Interviewer: The target is a SnoaL-like domain-containing protein from Flavobacteriales.

Target sequence: MEQFKSKKMKKLLLLLVVVFMSCDQPVKEKPAELDFPYEPTYQKEWKIGSQENILLVQNLHKAIIDVEVEKAYSYMSEDVVVWHGDGSTTEGLDEFKEMYDEALRSGAFTDYSIGVNISVVSEEGHEWVLLWDTANAGGQATNYMEAFRIEDGKIIAMNQFSKPVMDTDDDDDSDND

Starting minibinder: MKNPNGYSLAAIRIFEIALKGSPPEERPGILARALAYFDRKYGLKDRPEVVELLHRIFDEVNA

Designer: Every structure and binding effect discussed here is inferred by computation, not observed.

Interviewer: The starting design is our reference. Its Ala18, in the first helix, rests against the target's Glu102 and Ala103. How does lysine in place of Ala18 change affinity?

Designer: It probably lowers it sharply. The modelled lysine keeps those contacts, adding a salt bridge to Glu102 and a hydrogen bond to the target's Met99 backbone. The contacts alone don't explain the loss, but a long side chain may crowd this spot.

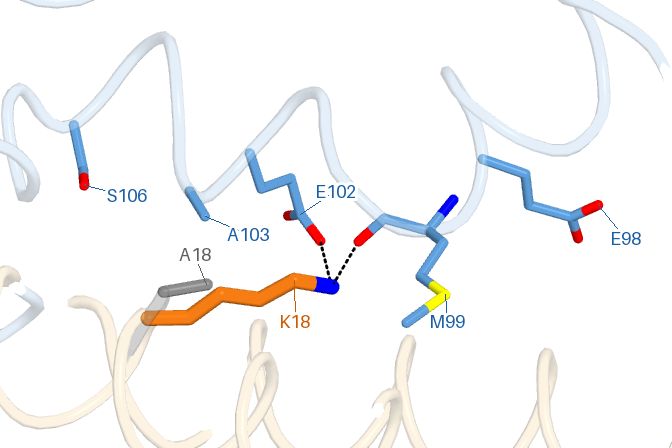
Lysine (orange) in place of Ala18 (gray), with target residues including Met99, Glu102 and Ala103 in blue. Throughout, dashed lines are the polar contacts of just the one model drawn; only those that persist from model to model count as bonds in the text.

Interviewer: The binder's Ser8, in a loop, hydrogen-bonds to the target's Asp86 and Ser88. Does threonine in its place weaken or strengthen the association?

Designer: It is predicted to weaken it greatly, and no reliable bound arrangement emerges. Threonine keeps the hydroxyl, so perhaps its extra methyl group spoils the hydrogen-bond geometry.

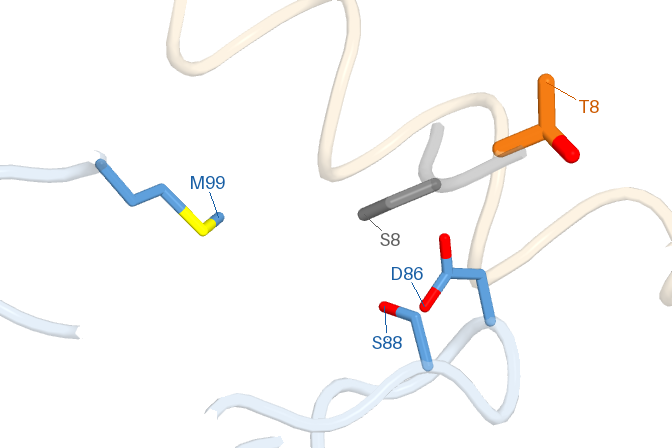
Threonine in place of Ser8, overlaid on the reference pose, near the target's Asp86, Ser88 and Met99.

Interviewer: Arg40, in the binder's second helix, forms a salt bridge with the target's Glu98. Is the interaction likely to be reinforced by proline there?

Designer: No, it is likely to be badly undermined, and the binder's placement becomes uncertain. Proline removes the positive charge and tends to disrupt helices, and either could be responsible.

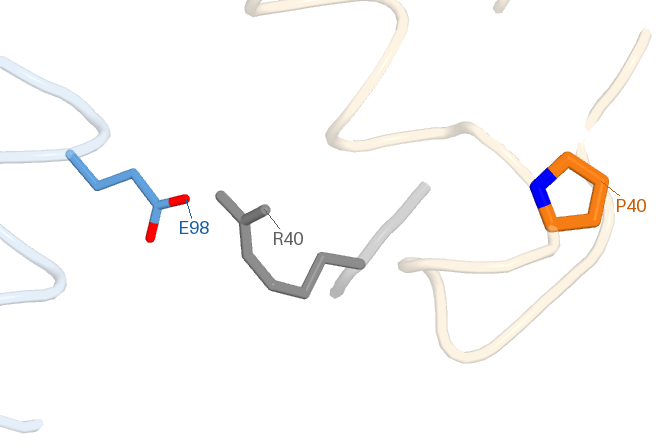
Proline in place of Arg40, overlaid on the reference pose, near the target's Glu98.

Interviewer: On the same helix, Tyr37 hydrogen-bonds to the target's Glu95 and lies against Glu95 and Glu98. Does phenylalanine in its place damage binding?

Designer: It doesn't; predicted binding is about stable. The hydrogen bond goes, and the ring now meets the target's Glu98 and Met99. The binder's Leu9 loses its packing against target Asp86, while its Arg40 gains a salt bridge to Glu95, which may compensate for the missing hydroxyl. With no clear gain, tyrosine stays.

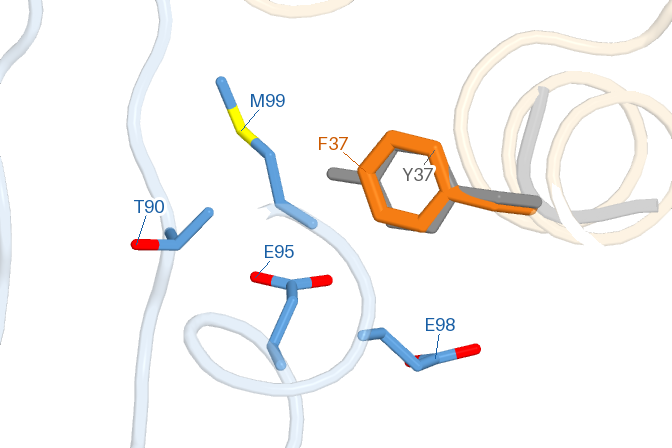
Phenylalanine in place of Tyr37, near the target's Glu95, Glu98 and Met99.

Interviewer: Arg13, in the binder's first helix, hydrogen-bonds to the backbone of the target's Ala137. Would alanine in place of Arg13 be an affinity-maturing change?

Designer: No, it severely erodes computed affinity. Alanine makes no lasting contact with the target, presumably because it has neither arginine's reach nor its side-chain hydrogen-bond donors.

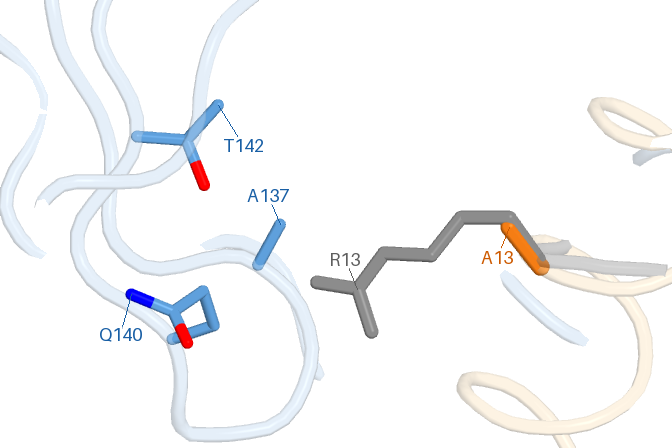
Alanine in place of Arg13, near the target's Ala137, Gln140 and Thr142.

Interviewer: Further along that helix, Gly21 only grazes the target's Ser106 and Ala108. How does arginine in place of Gly21 change affinity?

Designer: It probably raises it. Arginine lies against both residues and hydrogen-bonds to the target backbone at Ser106 and Gly107. It seems to fill unused space and offer donors where a target helix ends, typically a place with free carbonyls. The binder's Leu9 loses packing against target Asp86, and its Ile17 against Phe109 and Ala137, but this variant becomes the reference.

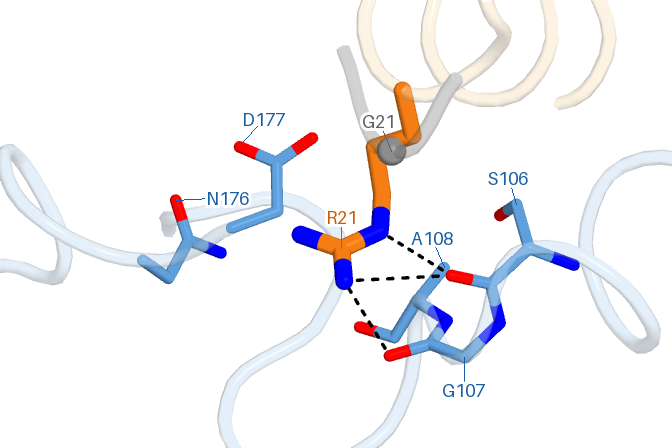
Arginine in place of Gly21, near the target's Ser106, Gly107 and Ala108.

Interviewer: The binder's Ile17, a turn earlier, now sits against the target's Gly138. Does valine in its place weaken or strengthen the association?

Designer: It weakens it, according to the prediction. Valine touches the target's Ala108 as well as Gly138, but the binder's Arg21 stops packing against target Ser106. The shorter side chain may let this end of the helix settle less favorably.

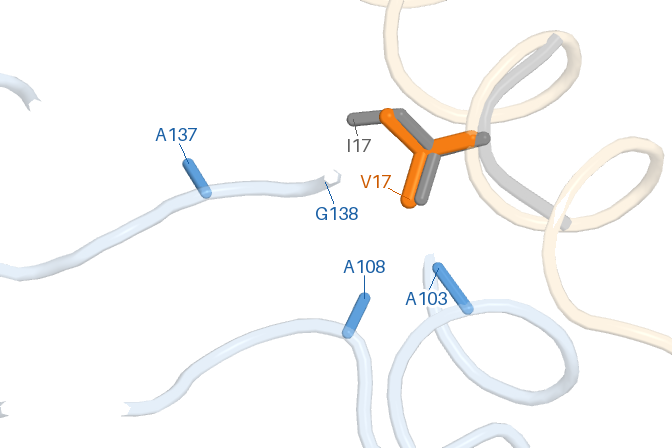
Valine in place of Ile17, near the target's Ala108, Ala137 and Gly138.

Interviewer: The binder's Arg21 contacts the target from Ser106 to Ala108, partly through backbone hydrogen bonds. Is the interaction likely to be reinforced by aspartate in its place?

Designer: No, it is likely to be heavily undermined, with no trustworthy complex predicted. Aspartate is short and negative, and cannot donate hydrogen bonds to carbonyls. Since even glycine is tolerated here, the charge itself is probably unwelcome.

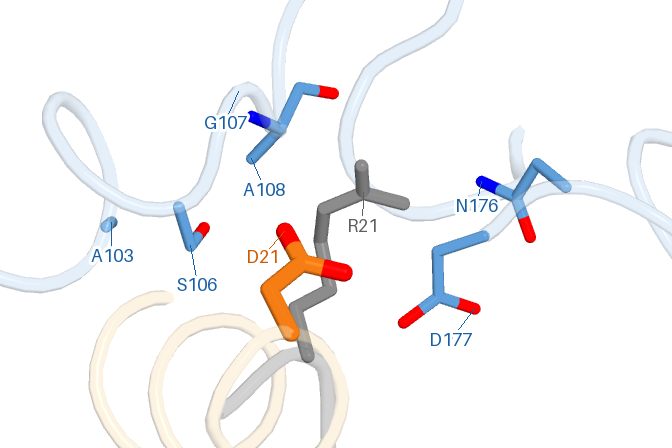
Aspartate in place of Arg21, overlaid on the reference pose, near the target's Ser106, Gly107 and Ala108.

Interviewer: Ile30, in the binder's second helix, leans on the target's Glu102. Assess whether leucine in place of Ile30 damages binding.

Designer: It does; predicted binding suffers greatly, and the docking is no longer dependable. That contact hardly explains so large an effect. Leucine branches differently, which might disturb how the binder's helices fit together.

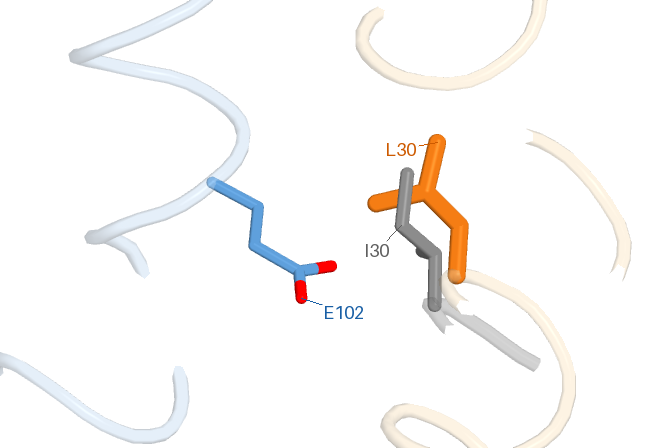
Leucine in place of Ile30, near the target's Glu102.

Interviewer: In the reference carrying Arg21, the binder's Arg13 still bonds to the target's Ala137 backbone. Would alanine in place of Arg13 mature affinity in this setting?

Designer: No, expected affinity again falls steeply, this time without a convincing bound position. Arg21 apparently cannot make up for losing that anchor.

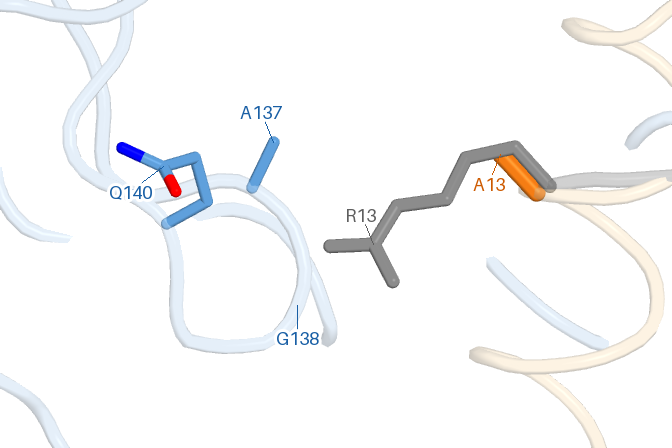
Alanine in place of Arg13, overlaid on the reference pose, near the target's Ala137, Gly138 and Gln140.

Interviewer: Back to the binder's Ala18, against the target's Glu102 and Ala103. How does histidine in its place change affinity?

Designer: It probably lowers it a great deal. Histidine touches the same residues, but the interface shifts. The binder's Leu9, Ile17 and Arg21 gain packing against the target's Asp86, Ala137 and Gly107, respectively. Meanwhile, its Ser8 and Tyr37 lose hydrogen bonds to target Asp86 and Glu95, and its Ile30 leaves Glu102. Together with lysine, this suggests that position 18 has little room.

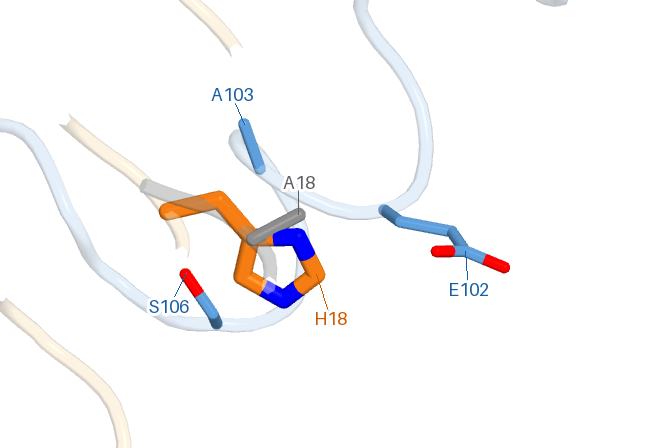
Histidine in place of Ala18, near the target's Glu102, Ala103 and Ser106.

Interviewer: Ile14, in the binder's first helix, nestles against the target's Met99 and Tyr100. Does phenylalanine in its place weaken or strengthen the association?

Designer: It weakens the modelled association, even though the ring keeps both contacts and also reaches the target's Ala103 and Phe109. The contacts give no clear reason. A rigid ring may simply fit this hydrophobic patch less well than isoleucine.

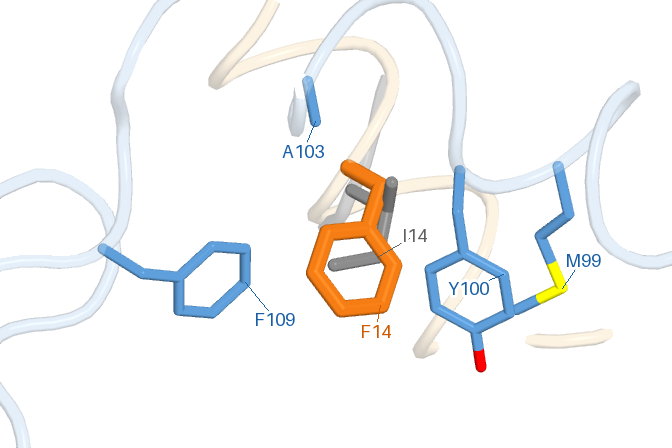
Phenylalanine in place of Ile14, near the target's Met99, Tyr100, Ala103 and Phe109.

Interviewer: Met1, at the binder's amino terminus, has no persistent contact with the target. Is the interaction likely to be reinforced by tyrosine in its place?

Designer: No, it is likely to be seriously undermined, and the prediction settles on no credible binding mode. Nothing in the contacts accounts for that.

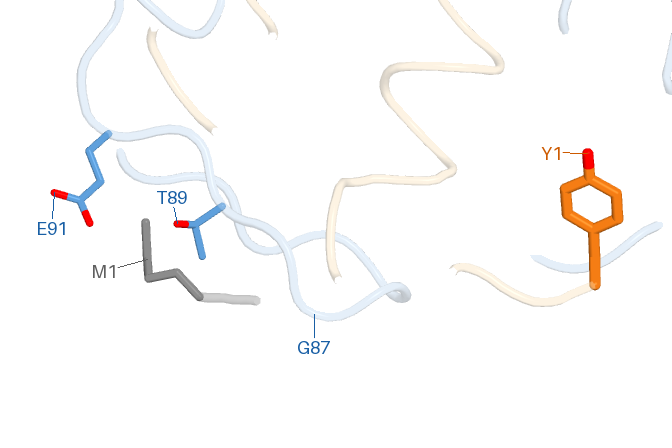
Tyrosine in place of Met1, overlaid on the reference pose, near the target's Gly87, Thr89 and Glu91.

Interviewer: Ser22, in the loop after the binder's first helix, has no regular contact with the target either. Does asparagine in its place damage binding?

Designer: It doesn't; computed binding holds roughly steady. Asparagine just brushes the target's Glu102 and Ser106, probably too lightly to matter. The reference keeps serine.

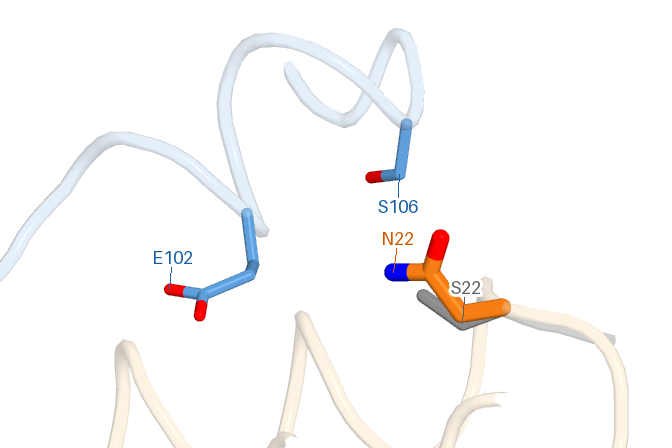
Asparagine in place of Ser22, near the target's Glu102 and Ser106.

Interviewer: Consider again the binder's Ser8, hydrogen-bonded to the target's Asp86 and Ser88. Would alanine in its place be an affinity-maturing change?

Designer: No, predicted affinity drops drastically, and the complex is poorly defined. Alanine lacks the hydroxyl, whereas threonine has it with added bulk, so the site seems to need both serine's hydroxyl and its compact shape.

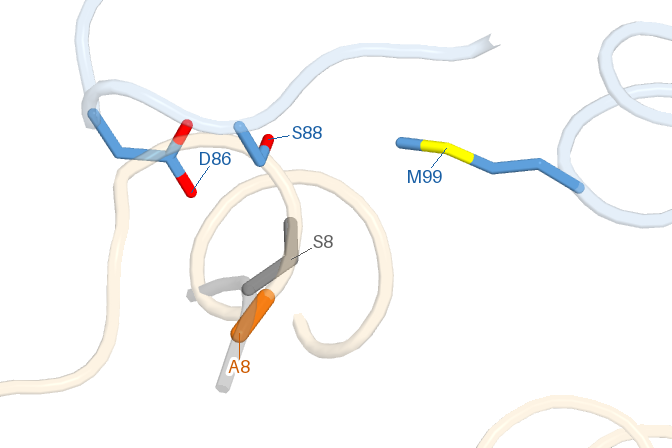
Alanine in place of Ser8, overlaid on the reference pose, near the target's Asp86, Ser88 and Met99.

Interviewer: The binder's Arg40 still pairs with the target's Glu98. How does aspartate in place of Arg40 change affinity?

Designer: It probably lowers it markedly, leaving no well-supported pose. The salt bridge cannot form, and a negative charge facing glutamate would be expected to repel it.

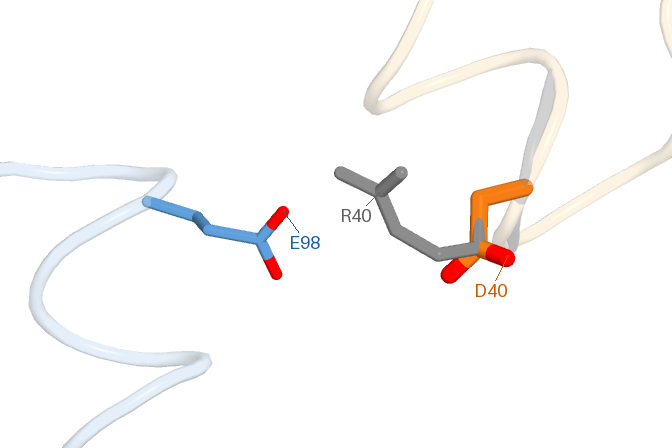
Aspartate in place of Arg40, overlaid on the reference pose, near the target's Glu98.

Interviewer: And histidine in place of Arg40, opposite that same Glu98? Does it weaken or strengthen the association?

Designer: It is predicted to weaken it substantially, again with uncertain docking. Histidine is shorter and mostly neutral. Proline, aspartate and histidine all lack a long, positive side chain, which points to the salt bridge as the common loss.

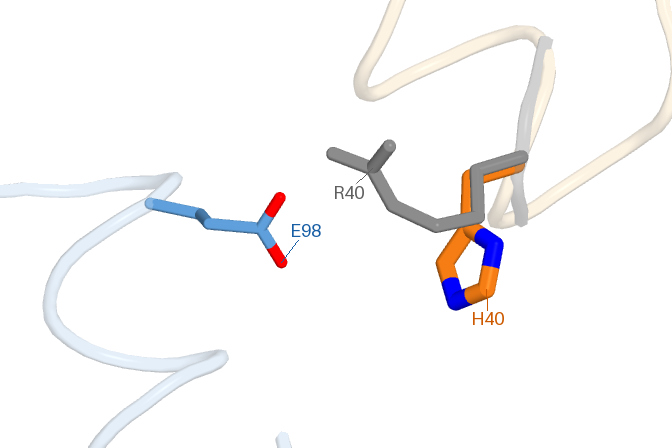
Histidine in place of Arg40, overlaid on the reference pose, near the target's Glu98.

Interviewer: Ala10, early in the binder's first helix, touches the target's His84 and hydrogen-bonds through its backbone to Asp86. Is the interaction likely to be reinforced by lysine in place of Ala10?

Designer: Yes, it is likely reinforced. Lysine preserves those contacts, lies against the target's Met99 and hydrogen-bonds to its Gln160. The binder's Arg13 also gains a hydrogen bond to the target's Gly138 backbone. There appears to be room for lysine's carbon chain to pack while its tip reaches a polar partner. This becomes the reference.

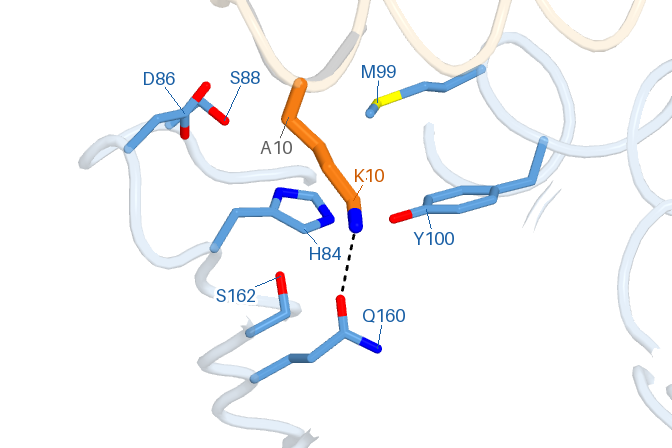
Lysine in place of Ala10, near the target's His84, Asp86, Met99 and Gln160.

Interviewer: Which design comes out best overall?

Designer: The one with arginine in place of Gly21 and lysine in place of Ala10. It is predicted to bind far better than the starting design, with a confidently modelled interface.

Its sequence is: MKNPNGYSLKAIRIFEIALKRSPPEERPGILARALAYFDRKYGLKDRPEVVELLHRIFDEVNA

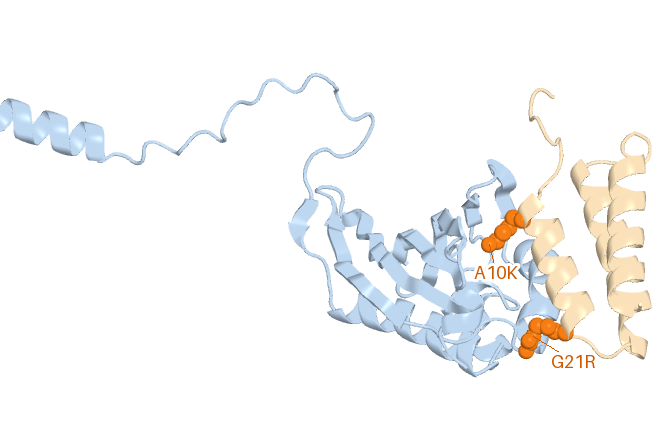
The whole final complex, with the target in pale blue, the binder in pale orange and the changed side chains, Lys10 and Arg21, as orange spheres.

Interviewer: What does this target want from a binder?

Designer: The predictions favor long hydrogen-bond donors along the binder's first helix: Lys10 reaching the target's Gln160, Arg13 at the backbone of its Ala137 and Gly138, and Arg21 at its Ser106 and Gly107. Just before that helix, they favor serine at position 8, facing the target's Asp86 and Ser88.

In the middle of the interface, fit seems to matter more than bulk, with isoleucine preferred at binder positions 14, 17 and 30 and alanine at 18. On the second helix, Arg40 pairs with the target's Glu98, and either tyrosine or phenylalanine serves at 37. The binder's Arg33 and Lys41 also form modelled salt bridges, with target Glu102 and Glu95, though no round tests them.

The predictions argue against larger side chains at 14 and 18, aspartate at 21, and giving up the arginines at 13 and 40. They also caution against assuming that a conservative swap, or a change at a noncontacting residue such as Met1, is harmless.